Designing a minibinder for the ribonuclease VapC

The target was the ribonuclease VapC from Actinomycetota: MIALDASVLIAHLNPGDPHHEAATAILLAGTPGQMLVHTITLAEVLVGGVRVGQGASMLHDLRSAGIVVAPHDDGEPLRLAELRASSELKLPDCCVLDVAIHYQASLATFDDALAVAARKRSVPVQT

The starting design was a minibinder of 65 residues: SPLSPEERARFRAAYAKAIVELMEIRRELRALEARGEEGSPRYRTLERRKGLVMIHIRWLENQLA

Here is the predicted structure of the unmutated complex.
Amino acid sequence: MIALDASVLIAHLNPGDPHHEAATAILLAGTPGQMLVHTITLAEVLVGGVRVGQGASMLHDLRSAGIVVAPHDDGEPLRLAELRASSELKLPDCCVLDVAIHYQASLATFDDALAVAARKRSVPVQT
Amino acid sequence: SPLSPEERARFRAAYAKAIVELMEIRRELRALEARGEEGSPRYRTLERRKGLVMIHIRWLENQLA
């Protein structure tokens, strides 16, 4: 299982991103149905598509690629608050890190601060 | 934001390459469908690759518009 940060999805989209090839390789190597995203990460990626009427089509294509939304549960708000209070992370990054911790997944990210926070919590980081 | 000439050329090249890849994937999917192999591991792999290529294409179309 691997949790995906927005930086990985965005790098796959943009051929000018210095991580473009690495991001595509991570997504191709991932097991379908075991690549998890938080709802807010997915929303972040879809914004540009929504602005041009392609939001639903992009969502369909991400699902066809084997990317799935991590299920929410009643414990999530408190876990996010605890991560936010105990780190320098902004709340969107806390959401990504919580998916990795809660589902016992590794984390894919190109964000150094998120990678450091994950390693401090024994989350394996794929770059 | 308007693309620089260099960025526009890069995105056009990536778009052309992605369209060729999509055409190749679609051709192979159609061949597998003609053989009744929609449930095969190969078919599922190609559907997944198609999804990644499609979202990349849609992003590029938005940038080049």

The site combined a loop around target P15 with helices carrying the hydrophobic L13, L27, L28, M58 and L62 and the acidic D61. The binder met it mainly through its second helix. Every structure and change in binding here was predicted by computation, not observed in an experiment.

We begin with F11H, in the binder's first helix, where phenylalanine rested against target P15. With the starting design as the current lead, the predicted outcome was a large loss. No reliable pose emerged. A smaller, more polar ring was probably a poor partner for proline.

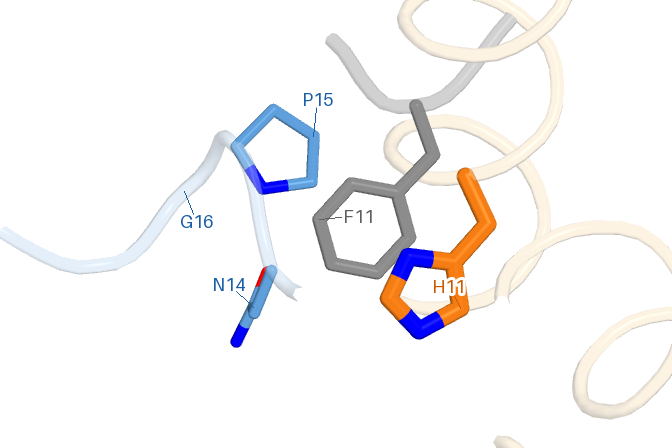
F11H near target N14, P15 and G16, with the old side chain gray, the new one orange and target residues blue. Only one of the repeated predictions is pictured each time, with dashes for its possible hydrogen bonds; the text follows the consensus of the predictions, so the two can differ.

In A14E+I55L+H56F, binder A14 had touched target P15, I55 had lain among target H12, L13, M58, D61 and L62, and H56 had touched target P15 while hydrogen bonding to the L13 backbone. Predicted affinity fell sharply. The complex was uncertain, and no single change could be blamed.

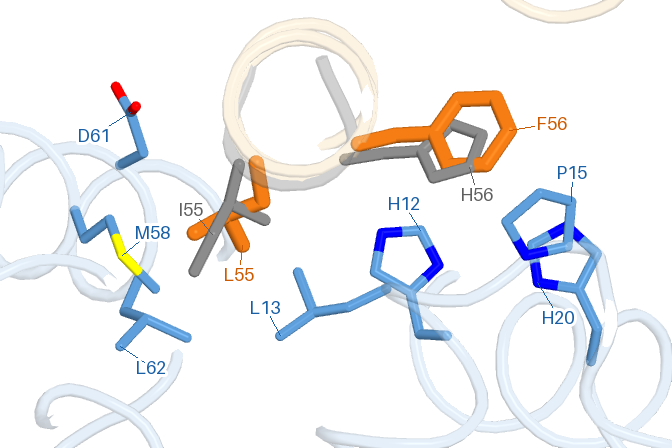
I55L and H56F with target H12, L13, P15, M58 and L62.

L60F enlarged a second-helix leucine that leaned on target P15. Its modelled binding was far below the current lead's. The variant had no convincing placement, perhaps because a rigid ring needed more room than the loop allowed.

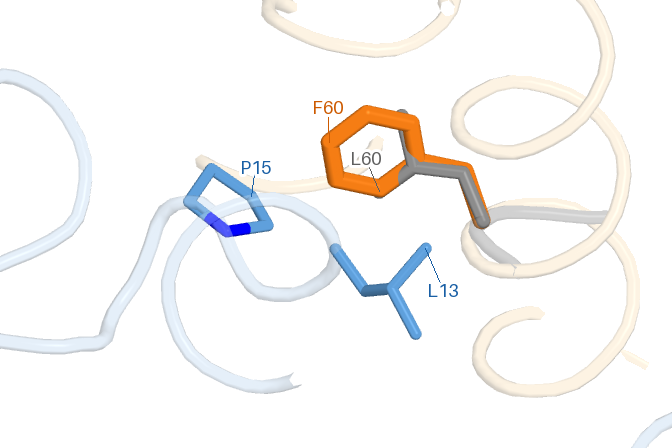
L60F laid onto the earlier design's pose, beside target L13 and P15.

F11S put serine in place of the ring that met target P15. The computed result was a heavy loss, with no dependable pose. Together with histidine, this suggested that the position preferred a large nonpolar side chain.

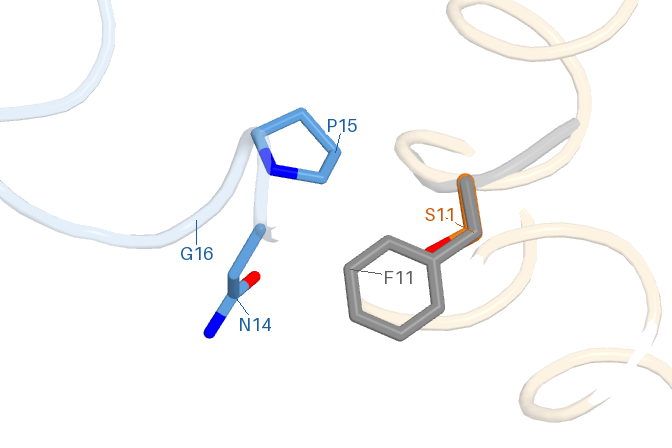
F11S superimposed on the earlier design's pose, near target N14, P15 and G16.

Next came L52Y+H56R+R58H. Binder L52 had nestled against target H12, L27, L28 and A65, H56 had met target L13 and P15, and R58 had formed a salt bridge with target D61. Expected affinity dropped steeply, and the binding geometry was unresolved. Crowding or a lost charge pair could have contributed, but the effects were inseparable.

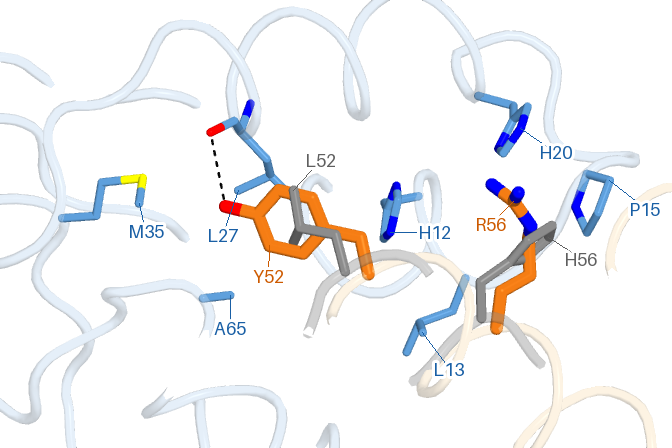
L52Y and H56R among target H12, L13, P15, L27 and A65.

W59T replaced a tryptophan spread across target L13, N14 and P15. In predicted binding it badly underperformed the current lead. No clear pose resulted, and threonine was probably too small to cover that stretch.

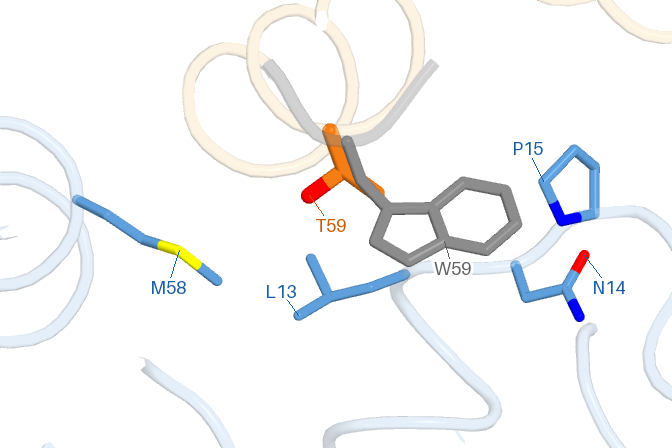
W59T beside target L13, N14, P15 and M58.

L52F changed only the leucine lying against target H12, L27, L28 and A65. The modelled outcome was a loss. Its contacts could not be assigned with confidence, though a flat ring may have fitted less well than a branched chain.

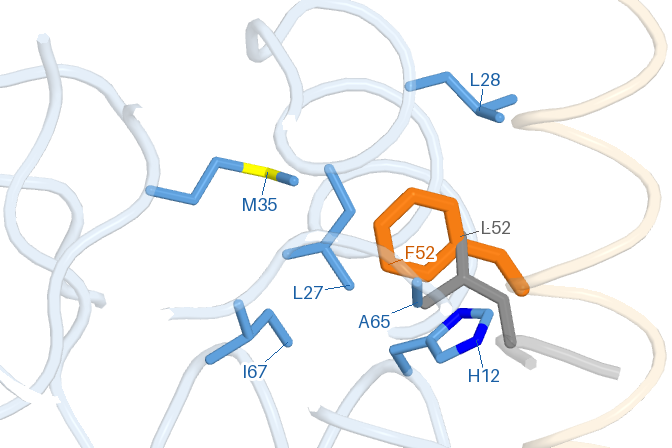
L52F with target H12, L27, L28 and A65.

L60V shortened the leucine at target P15, and computed affinity fell. Valine still touched the proline, so the contacts alone did not explain this. Given the phenylalanine result, leucine may have offered the best balance of reach, shape and helix preference.

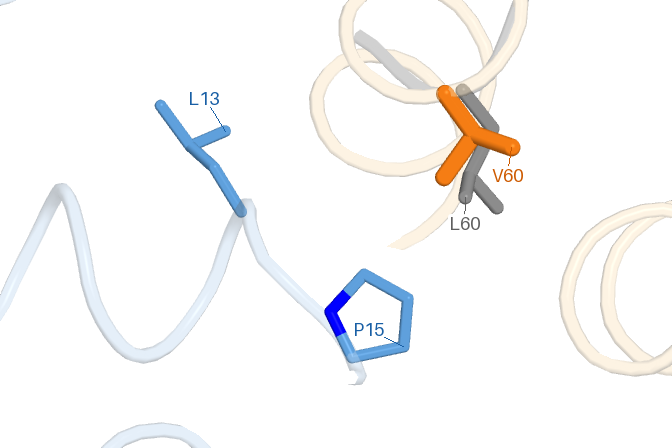
L60V next to target L13 and P15.

G51L added a side chain where a second-helix glycine only grazed target D61, S64 and A65. Its predicted binding trailed the current lead. Leucine met target S64 and A65, and binder N62 reached target Q54, but binder R48 and L52 lost their packing against target A65, and binder M54 left target D61. The added bulk seemed to displace its neighbours.

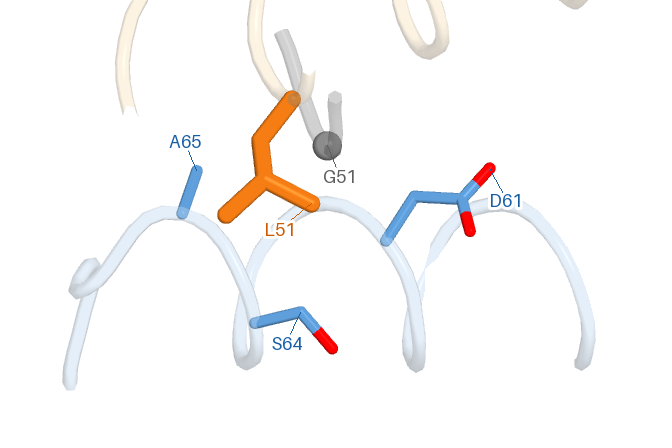
G51L facing target D61, S64 and A65.

H56Y exchanged the histidine that touched target P15 and bonded to the L13 backbone. The predicted outcome was a large loss. There was no trustworthy pose; possibly the longer aromatic group could not be accommodated.

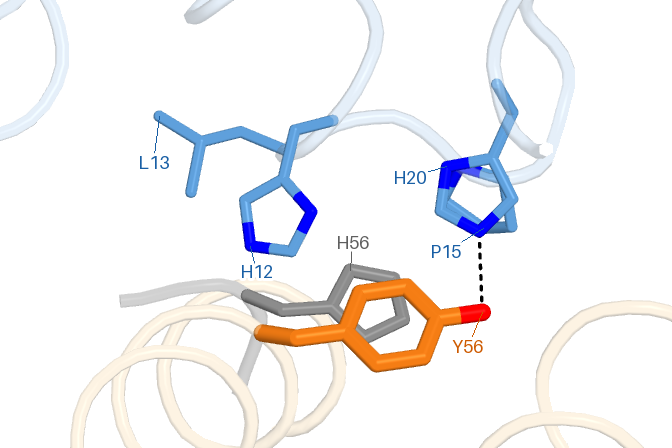
H56Y near target H12, L13, P15 and H20.

H56M replaced the same histidine at target L13 and P15 with methionine. Predicted affinity rose, and this became the current lead. Methionine kept the proline contact without the hydrogen bond, suggesting that a flexible chain fitted better than a ring. Binder R58 and N62 also gained contacts with target Q54, while binder F11 left target P15 and binder R48 left target A65.

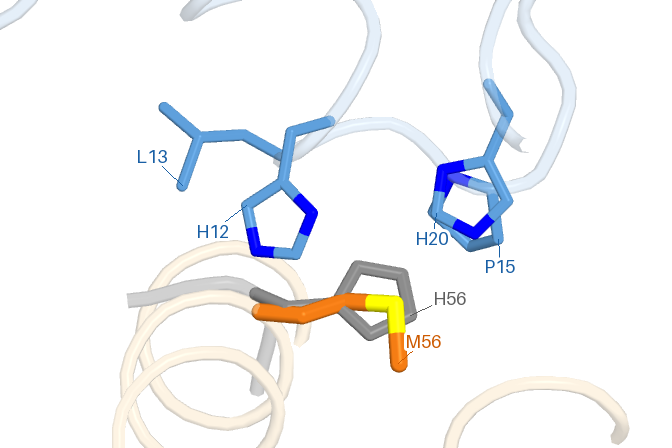
H56M near target H12, L13, P15 and H20.

On that background, R48K changed a second-helix arginine that bonded to the backbones of target L27, L28 and G30 and touched L28 and P32. Its modelled binding underperformed the current lead. Lysine kept those contacts, so the cause was unclear, although binder R58 lost its hydrogen bond to target Q54.

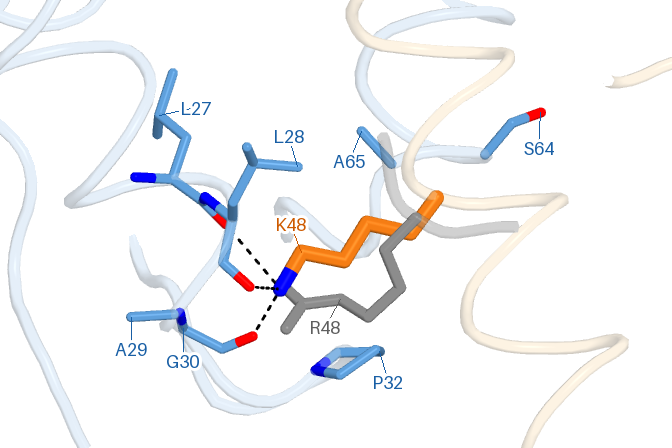
R48K with target L27, L28, G30 and P32.

In A14Y+R58V+W59L, the alanine had touched target P15, the arginine had engaged target Q54, S57, M58 and D61, and the tryptophan had covered target L13, N14 and M58. The computed outcome was a severe loss, without a credible pose. Removing both a salt bridge and a broad ring was plausibly costly, but tyrosine could also have interfered.

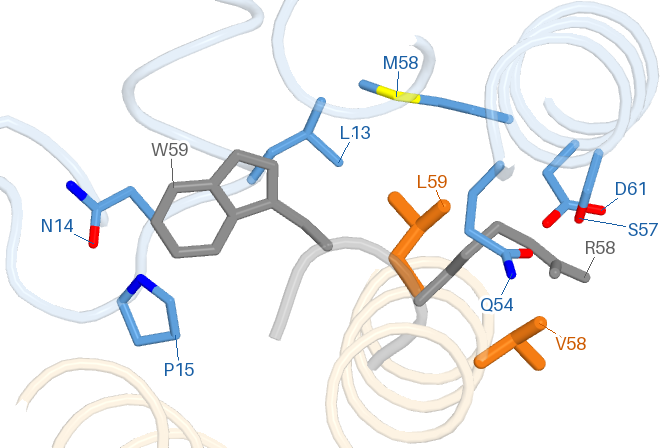
W59L and R58V with target L13, N14, Q54, M58 and D61.

M56R put arginine where methionine lay against target P15. Expected affinity rose, making this the current lead. Arginine bonded to the backbone of target H12 and touched L13, P15 and H20, apparently combining flexibility with a useful polar tip. Binder I55 gained target H12 and A65, although binder L60 lost target P15.

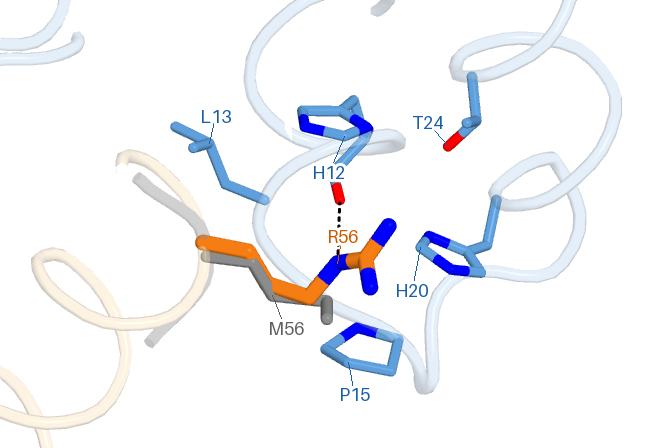
M56R among target H12, L13, P15 and H20.

Then came R48K+I55L+R56M. Binder R48 had met target L28, G30 and P32, I55 had touched target H12, L13, D61, L62 and A65, and R56 had held the contacts just described. Predicted binding outperformed the current lead, and all three changes were carried forward.

Lysine bonded to the backbones of target L27, L28 and G30, leucine traded target A65 for M58, and methionine touched only target P15. Binder F11 regained that proline, and binder R44 reached target P32 and the S64 backbone. This design differed from the earlier R48K variant only by I55L, so leucine was the helpful difference in that setting, perhaps because its branching suited the hydrophobic patch.

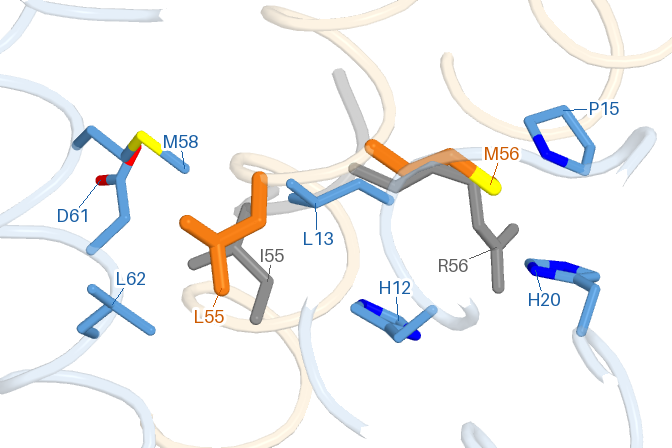
I55L and R56M with target H12, L13, P15, M58 and L62.

L55A trimmed the leucine seated among target H12, L13, M58, D61 and L62. Against the new lead, the modelled outcome was a loss. Alanine reached only target L62, probably leaving the patch underfilled, and binder R44 lost its contacts too.

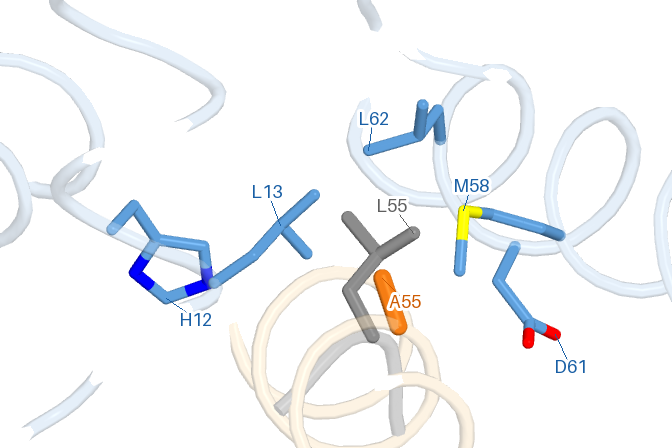
L55A facing target H12, L13, M58, D61 and L62.

L52K introduced a charge where leucine met target H12, L27, L28 and A65. Computed affinity fell a long way, and no well-defined complex emerged. Burying a charge against those leucines was probably expensive.

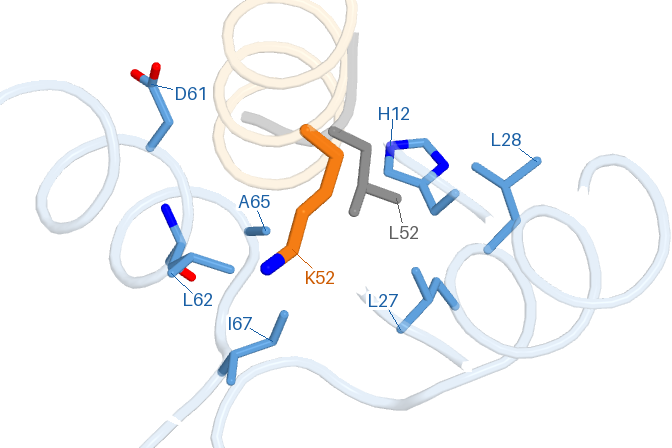
L52K laid onto the earlier design's pose, near target H12, L27, L28 and A65.

In E47Q+M56R+N62D, binder E47 had brushed target S64 and A65, M56 had rested on target P15, and N62 had skimmed target V52. Predicted binding lagged far behind the current lead. Glutamine stayed marginal, arginine touched only target P15, aspartate pressed against target V52, and binder F11 lost the proline. Arginine had helped earlier but lacked its hydrogen bond here, and a charge beside valine may have hurt; neither explanation was tested alone.

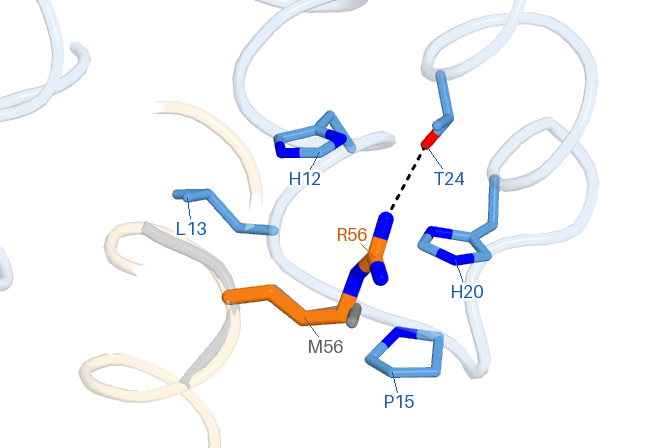
M56R beside target H12, L13, P15 and H20.

The best design overall carried R48K+I55L+H56M relative to the start, and was predicted to bind far better: SPLSPEERARFRAAYAKAIVELMEIRRELRALEARGEEGSPRYRTLEKRKGLVMLMIRWLENQLA

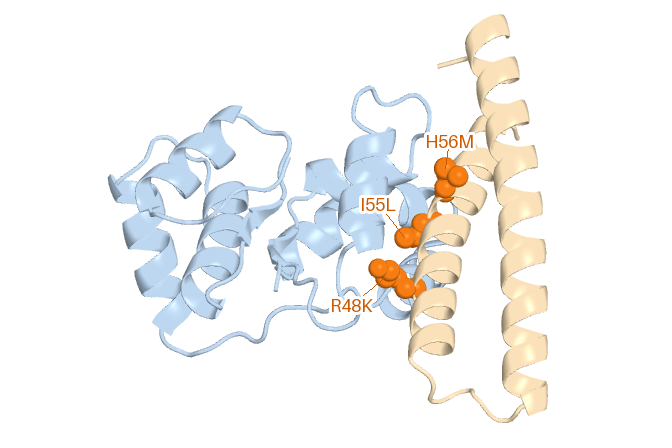
The final complex, with the target pale blue, the binder pale orange and side chains that differ from the start as orange spheres.

So what did this target want? The predictions favored a helix with leucines at binder positions 52 and 55, covering the hydrophobic surface around target L13, L27, L28, M58 and L62. Around target P15 they favored binder F11, W59 and L60, with a flexible side chain at 56: methionine in the best design, or arginine in one setting. Binder A14 also met that proline, but was never changed alone.

At the edges, the favored design used binder K48 to bond to the target backbone and binder R58 to pair with target D61. Lysine at 48 was no improvement by itself, and the salt bridge was never tested separately. The predictions argued against rings or a charge at binder position 52, smaller polar residues at 11 and 59, leucine at 51, alanine at 55, tyrosine at 56, and either phenylalanine or valine at 60.